# Side-chain replacements in a minibinder against RimP

Target, ribosome maturation factor RimP from Synechococcales: MAHPPLEPIEALASATAQSLGFLMESVVLHSHRAPQALIVAVRKGDGSDVNLDDCASFSQAFGEALETGELLTGAYVLEITSPGLGDVLQQDRDFRSFRGFPVCVRQRDAKGGEIQREGTLLGRDADAVELNLRGRIQRIPRSDVLEVRLTSPSA

Starting binder, 68 residues: MKITVTYRGKEYELDDDDENVEVEYQEDEDGNWLTRVSGFLPGVIITFTQYSRDDGIYSYVSIRELKR

Folding the sequences together gives this model.
């Protein structure tokens, strides 16, 4: 199955943001998720943070534009955020900012399936995400990492 | 704690005592903290996060919707 090209989606997000007085900060498509997830971070035109109502307005306008352009097919999650940390860690800053916090890493296993590992985040370098799991260091190659997210502290 | 939000013309009141509201609090050894409140509405999850770092306090909001 062909994945939709990200460039048209980015262009549409940028155009939608501009029409509403926002600035598009980033667009991420997680096409490997079931359902796939499209995450757009926006900021107000003056550089200040958006609130929830701003996100709702953008979500409605962008969602309508996506449907009109038929840029995604099938079920998907549309997430609109302010810039910064959500519960999913993506940027190098996120991995520095939450060093020492509990995270869950969703990764490919050797058999082509998915597994999850929970531990304390030690960081991410060019090659791997590193966790402390009950005193053991786990290095998960970045190529195997599907998602890293904050979790509640384990009991 | 109660959070009142307007979403698509409807007002919602999210209370941390509600079964459809999840509150997370985390703190590291240096005193940096994170508080996240999530409301689970029909077909949508809203999230408010506030967290500290060495240079200040930051906010994050998100809306997640399942599209068909």
């Amino acid at each position: 199955m062909a994945h939709p090209p990200l460039e048209p989606i980015e262009a549409l997000a940028s155009a939608t943001a501009q029409s509403l007085g926002f600035l598009m900060e980033s667009v991420v498509l997680h096409s490997h998720r079931a359902p796939q997830a499209l995450i757009v971070a926006v900021r107000k035109g003056d550089g200040s943070d958006v609130n929830l109502d701003d996100c709702a307005s953008f979500s409605q306008a962008f969602g309508e534009a996506l449907e009109t352009g038929e840029l995604l097919t099938g079920a998907y999650v549309l997430e609109i955020t302010s810039p910064g940390l959500g519960d999913v860690l993506q940027q190098d800053r996120d991995f520095r900012s939450f060093r020492g916090f509990p995270v869950c890493v969703r990764q490919r296993d050797a058999k082509g399936g998915e597994i999850q590992r929970e531990g304390t985040l030690l960081g991410r370098d060019a090659d791997a995400v590193e966790l402390n799991l009950r005193g053991r260091i786990q290095r998960i190659p970045r190529s195997d990492v599907l998602e890293v997210r904050l979790t509640s502290p384990s009991a | 704690m109660k959070i009142t939000v307007t979403y698509r013309g409807k007002e919602y009141e999210l209370d941390d005592d509600d079964e459809n509201v999840e509150v997370e609090y985390q703190e590291d050894e240096d005193g940096n903290w994170l508080t996240r409140v999530s409301g689970f509405l029909p077909g949508v999850i809203i999230t408010f996060t506030q967290y500290s770092r060495d240079d200040g306090i930051y906010s994050y909001v998100s809306i997640r919707e399942l599209k068909r």

The binder's last strand pairs with the target strand running from Tyr76 to Thr81. Its side chains also reach the target helix bearing Leu52, Ala56 and Ser59, the loop from Ser82 to Asp87, and a patch around Phe98 and Phe101.

All structures and binding effects here are computed predictions, not measurements. Each round modifies the parent, meaning the best design so far. Replaced residues are the binder's, and the partners they touch are the target's.

## Round 1: Ile46 to Phe, Ile63 to Leu

Both isoleucines touch Leu52, and Ile63 also meets Cys55 and Ala56. Predicted affinity is about unchanged, so the parent stays. Phe46 keeps its contact, while Leu63 loses Leu52 but retains the others and its backbone bond to Ile80. Similar hydrophobic shapes seem tolerated.

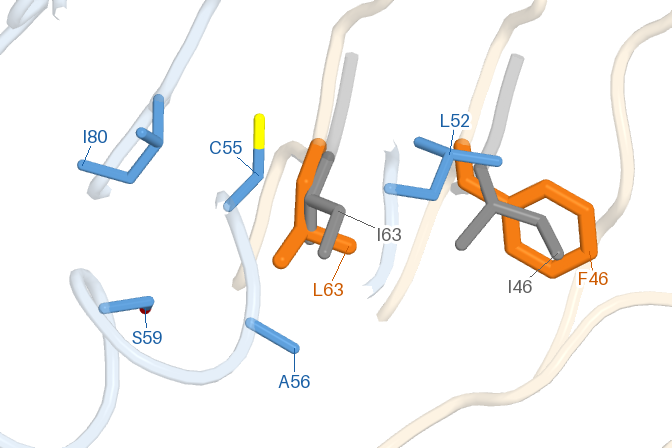
Ile63 to Leu and Ile46 to Phe near Leu52, Cys55 and Ala56, with old side chains gray, new ones orange and target residues blue. Here and below, any dashes link polar atoms that lie close in one sampled model; the text follows the consensus of the predictions, so the two can differ.

## Round 2: Gln26 to Leu, Ser62 to Asp

Gln26 touches Phe101 and Pro153 and hydrogen-bonds to the Thr151 backbone; Ser62 rests against Thr81. Predicted affinity falls sharply, and the pair is dropped. No reliable binding arrangement emerges. Asp62 might be repelled by the target's nearby Glu79, but this round cannot separate the replacements.

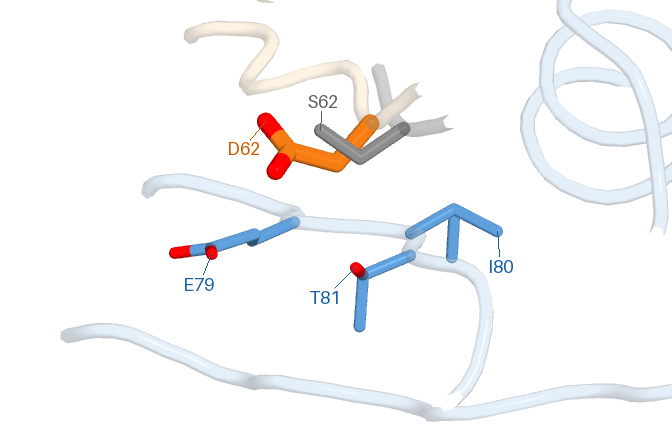
Ser62 to Asp beside Glu79, Ile80 and Thr81.

## Round 3: Tyr7 to Lys, Tyr51 to Ala

Tyr7 lies against Ala56, and Tyr51 against Leu85 and Phe98. The combination is predicted to weaken binding and is discarded. Lys7 hydrogen-bonds to Ser59, which loses its bond to the binder's Glu65, and Ala51 reaches only Phe98. Reduced hydrophobic coverage is a plausible cause.

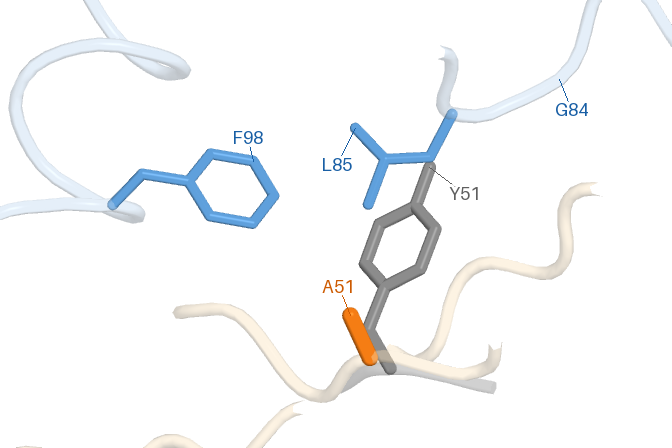
Tyr51 to Ala with Gly84, Leu85 and Phe98.

## Round 4: Ile63 to Arg

Ile63 nestles among Leu52, Cys55 and Ala56. Arginine is expected to hurt, so isoleucine stays. The modelled complex becomes uncertain, probably because a long, charged side chain suits this nonpolar spot poorly.

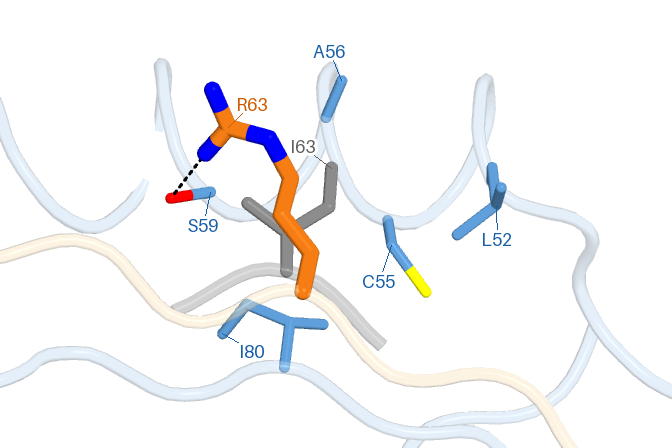
Ile63 to Arg near Leu52, Cys55 and Ala56.

## Round 5: Glu65 to Pro

Glu65 hydrogen-bonds to Ser59 and pairs its backbone with Leu78. Predicted affinity is lower, and the parent stands. There is no dependable structure to inspect, but proline lacks an amide hydrogen and likely disrupts the strand pairing.

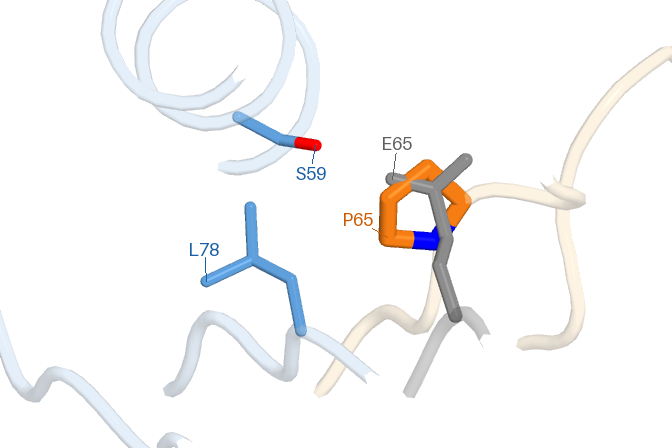
Glu65 to Pro beside Ser59 and Leu78.

## Round 6: Ser62 to Glu

Ser62 contacts Thr81 from the middle of the pairing strand. Glutamate is predicted to diminish binding and is not kept. Placement on the target is again uncertain. Both acids tried here fit the idea of repulsion from Glu79, although extra bulk could also matter.

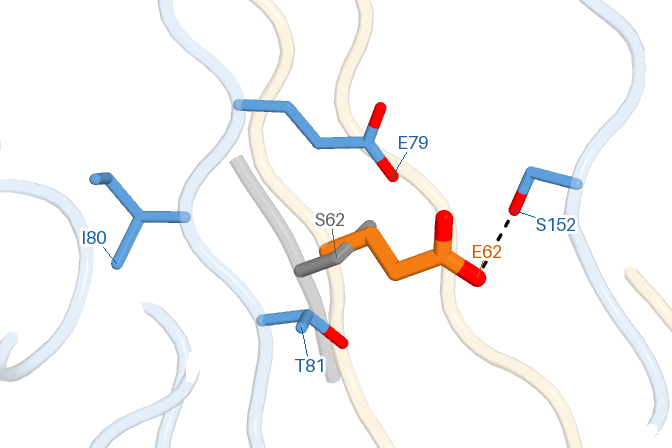
Ser62 to Glu with Glu79, Thr81 and Ser152.

## Round 7: Tyr60 to His

Tyr60 lies along Thr81, Ser82, Gly84, Leu85 and Gly86. Predicted affinity rises, and this design becomes the parent. His60 still touches Leu85 and Gly86, and adds hydrogen bonds to Thr81 and the Ser82 backbone. A smaller ring with polar nitrogens apparently suits this loop's accessible backbone.

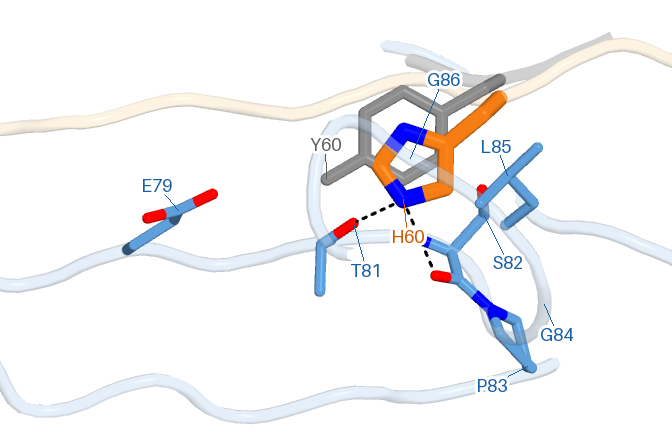
Tyr60 to His against Thr81, Ser82, Leu85 and Gly86.

## Round 8: Gln26 to Leu, Asp28 to Asn

In this parent, Gln26 touches Phe101 and Pro102, while Asp28 only grazes Ser97, Arg99 and Phe101. The pair is predicted to boost binding, and both carry forward.

Leu26 covers Phe101, Pro102 and Pro153. Asn28 rests on Phe101 and hydrogen-bonds to the backbones of Ser97 and Arg99, plausibly because its amide can donate to carbonyls as aspartate cannot. The binder's Asp30 also gains a salt bridge with Arg99, and its Asn32 bonds to the Ser97 backbone. Neither replacement can take sole credit, but Leu26's presence here points suspicion at Asp62 in round 2.

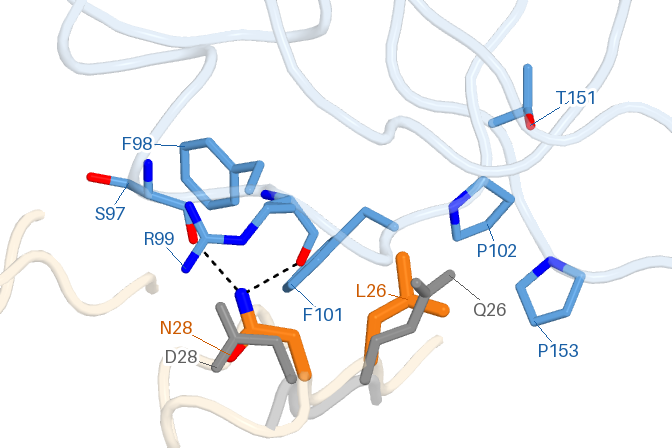
Gln26 to Leu and Asp28 to Asn near Ser97, Arg99, Phe101, Pro102 and Pro153.

## Round 9: Tyr51 to Gly, Glu65 to Lys

Tyr51 covers Leu85 and Phe98 and bonds to the Leu85 backbone; Glu65 bonds to Ser59 and Leu78. Predicted affinity falls steeply, so neither replacement stays. Gly51 has no lasting contact, and Lys65 keeps only the backbone pairing. As in round 3, losing the ring may be costly, and glycine may also loosen the strand.

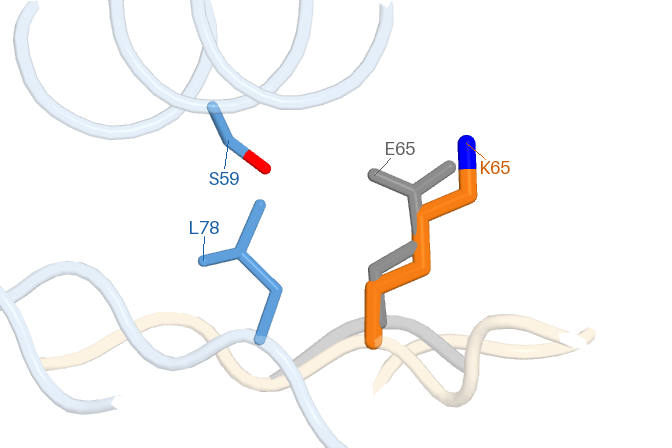
Glu65 to Lys beside Ser59 and Leu78.

## Round 10: Asp16 to Glu

Asp16 sits in a loop off the interface. Predicted affinity holds about level, leaving the parent in place. Glu16 keeps the charge and likewise finds no partner.

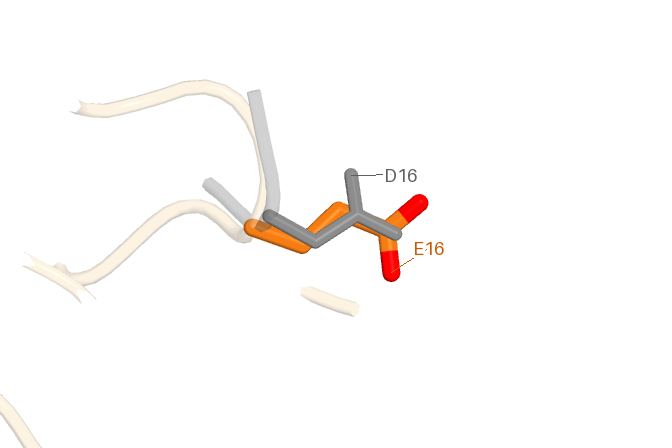
Asp16 to Glu, with no target residue close enough to show.

## Round 11: Arg64 to Met, Glu65 to Gln

Arg64 lies against Val77 and Glu79, while Glu65 bonds to Ser59 and Leu78. Together the replacements are expected to hurt, and they are set aside. All those contacts persist, so they do not explain the result. Removing a positive charge beside Glu79 is one possibility.

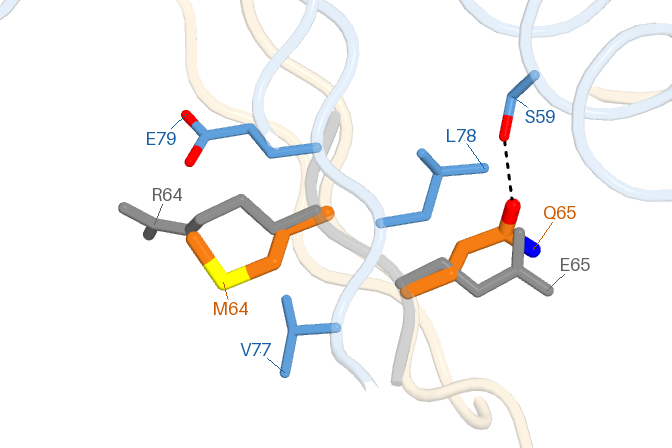
Arg64 to Met and Glu65 to Gln with Ser59, Val77, Leu78 and Glu79.

## Round 12: Glu24 to Tyr, Phe48 to Tyr

Glu24 touches and hydrogen-bonds to Ser152; Phe48 has no regular partner. Predicted affinity is higher, giving a new parent with both tyrosines. Tyr24 settles against Pro153 as the binder's Leu26 leaves it, and the binder's Ile63 loses Leu52. Aromatic rings often pair well with proline, but Tyr48, though still off the target, could contribute through the fold.

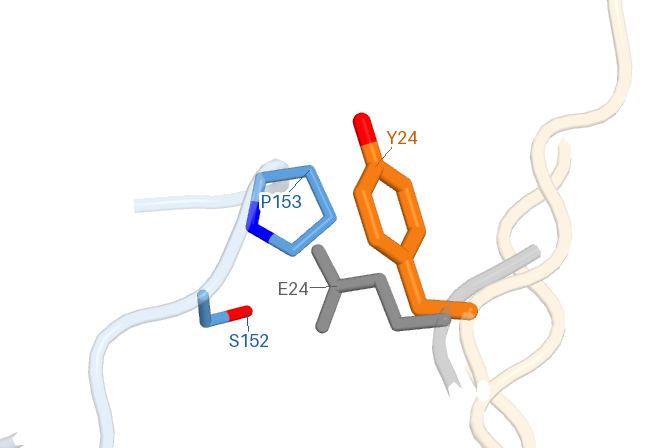
Glu24 to Tyr beside Ser152 and Pro153.

## Round 13: Thr49 to Ile

Thr49 makes no sustained target contact. Isoleucine leaves predicted binding much the same and is not adopted. It reaches Gly86, but the binder's Arg36 loses its bond to that residue's backbone, perhaps cancelling any gain.

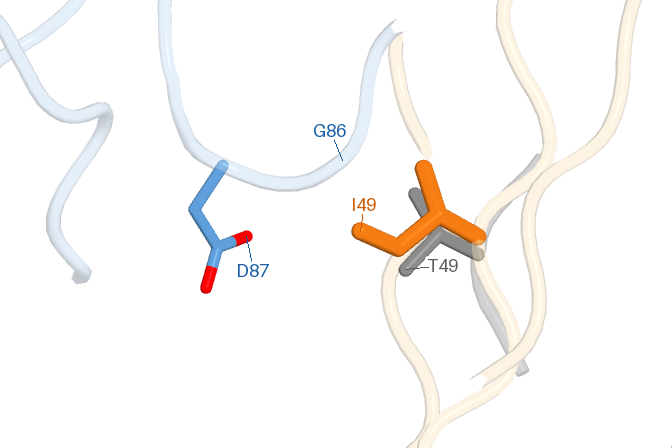
Thr49 to Ile near Gly86 and Asp87.

## Round 14: Asp16 to Glu, Ile46 to Phe

Asp16 is off the interface, and Ile46 touches Leu52. The pair is predicted to weaken binding, so the parent remains. Glu16 stays unpartnered and Phe46 still meets Leu52, while a backbone bond to the target's Asp53 shifts from binder Thr6 to Arg8. The cause is unclear. Both replacements appeared in neutral rounds earlier, so tolerance seems to depend on context.

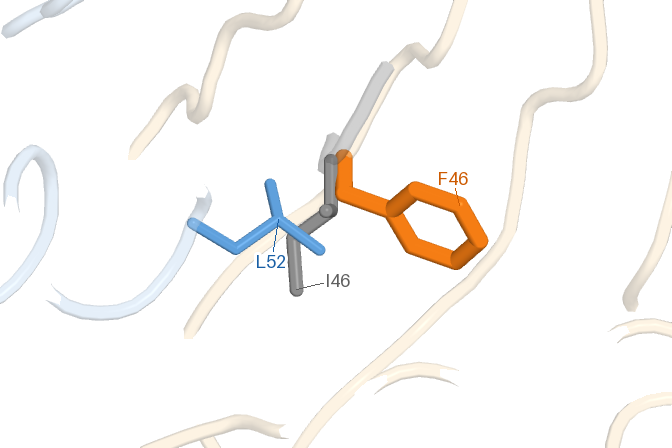
Ile46 to Phe beside Leu52.

## Round 15: Leu14 to Phe

Leu14, on the second strand, has no persistent target contact. Predicted affinity is essentially unchanged, and leucine stays. Phe14 also stays clear, and a new contact between the binder's Ile3 and Leu52 brings no evident benefit.

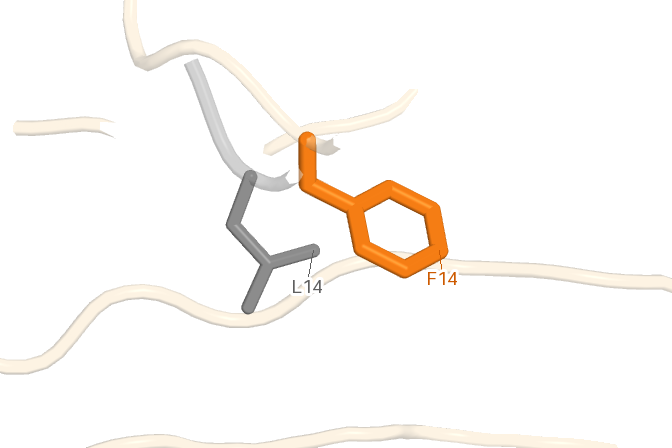
Leu14 to Phe, with no target residue within range.

## Round 16: Gly43 to Asn

Gly43 lies in a loop and does not engage the target. The replacement is expected to make little difference and is not retained. Asn43 finds no partner either.

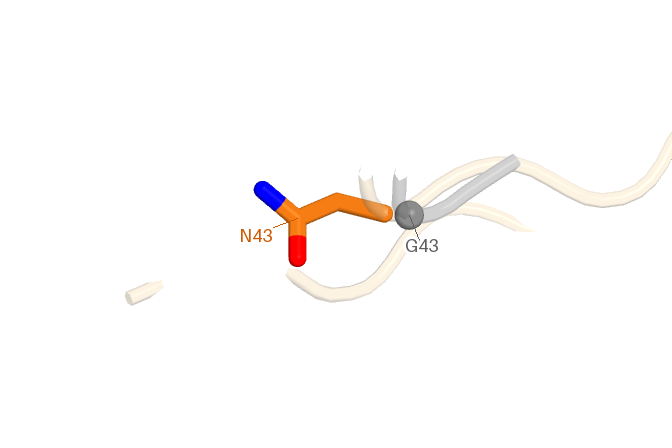
Gly43 to Asn, with no target residue nearby.

## Round 17: Ile3 to Met, Arg53 to Met

Ile3 brushes Leu52, and Arg53 forms a salt bridge with Asp94 while lying against the like-charged Arg93. Predicted affinity falls, and the parent is kept. Met3 loses its contact, whereas Met53 touches Arg93, Asp94, Ser97 and Phe98. That broader packing may not repay the lost salt bridge.

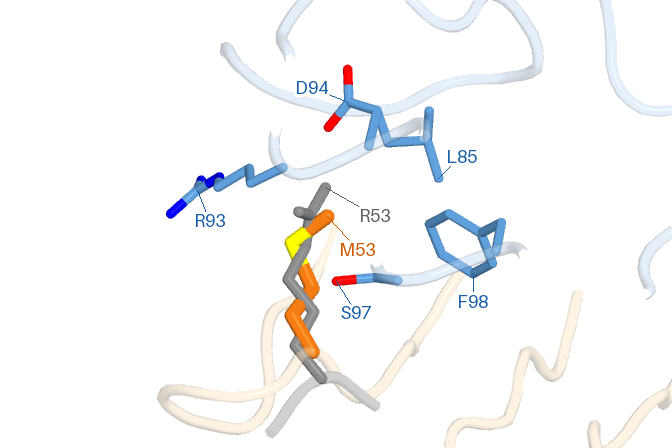
Arg53 to Met among Arg93, Asp94, Ser97 and Phe98.

## Round 18: Arg36 to His, Glu65 to Pro

Arg36 hydrogen-bonds to Ser152 and the Gly86 backbone, and Glu65 pairs with Leu78. These replacements are predicted to diminish binding and are dropped. His36 has no stable partner, and Pro65 merely skims Ser59 and Leu78. The missing backbone bond fits round 5, though histidine's shorter reach may add to the loss.

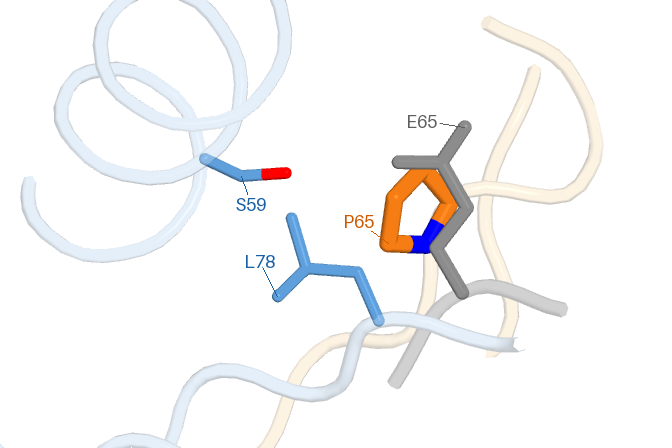
Glu65 to Pro near Ser59 and Leu78.

## The resulting design

The best design comes from round 12 and carries Tyr24, Leu26, Asn28, Tyr48 and His60. Its predicted affinity is far higher than the starting binder's, and its interface is modelled with confidence.

Final sequence: MKITVTYRGKEYELDDDDENVEVYYLENEDGNWLTRVSGFLPGVIITYTQYSRDDGIYSHVSIRELKR

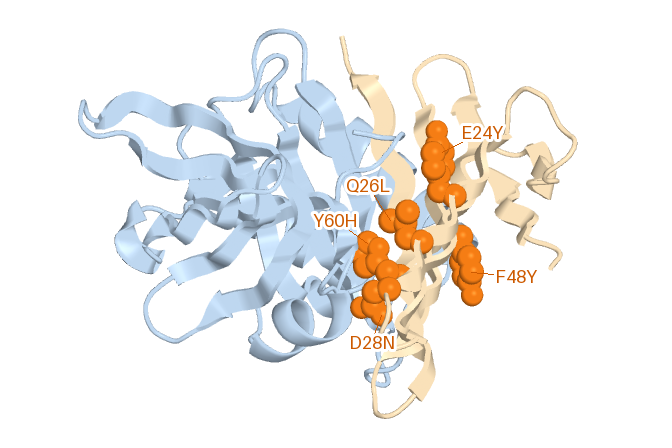
The final complex, with the target pale blue, the binder pale orange and side chains that differ from the start as orange spheres.

## What this target wants

The predictions favor an intact edge strand, with binder residues 61, 63, 65 and 67 pairing with the target's Ser82, Ile80, Leu78 and Tyr76. Along it they prefer histidine at 60, serine over an acid at 62, and an aliphatic side chain at 63 facing Cys55 and Ala56. Binder Val5, Ile46 and Val61 cover Leu52.

Other preferences rest on paired replacements and are less certain. On the binder, they are Tyr24 and Leu26 over the target's prolines and Phe101, Asn28 donating to backbone carbonyls, and Tyr51 over Leu85 and Phe98. Arginines at 36, 53 and 64 look worth keeping for Gly86, Asp94 and Glu79, respectively.

The predictions most directly disfavor glutamate at 62, arginine at 63 and proline at 65. Single replacements off the interface, at 14, 16 and 43, offer no predicted gain.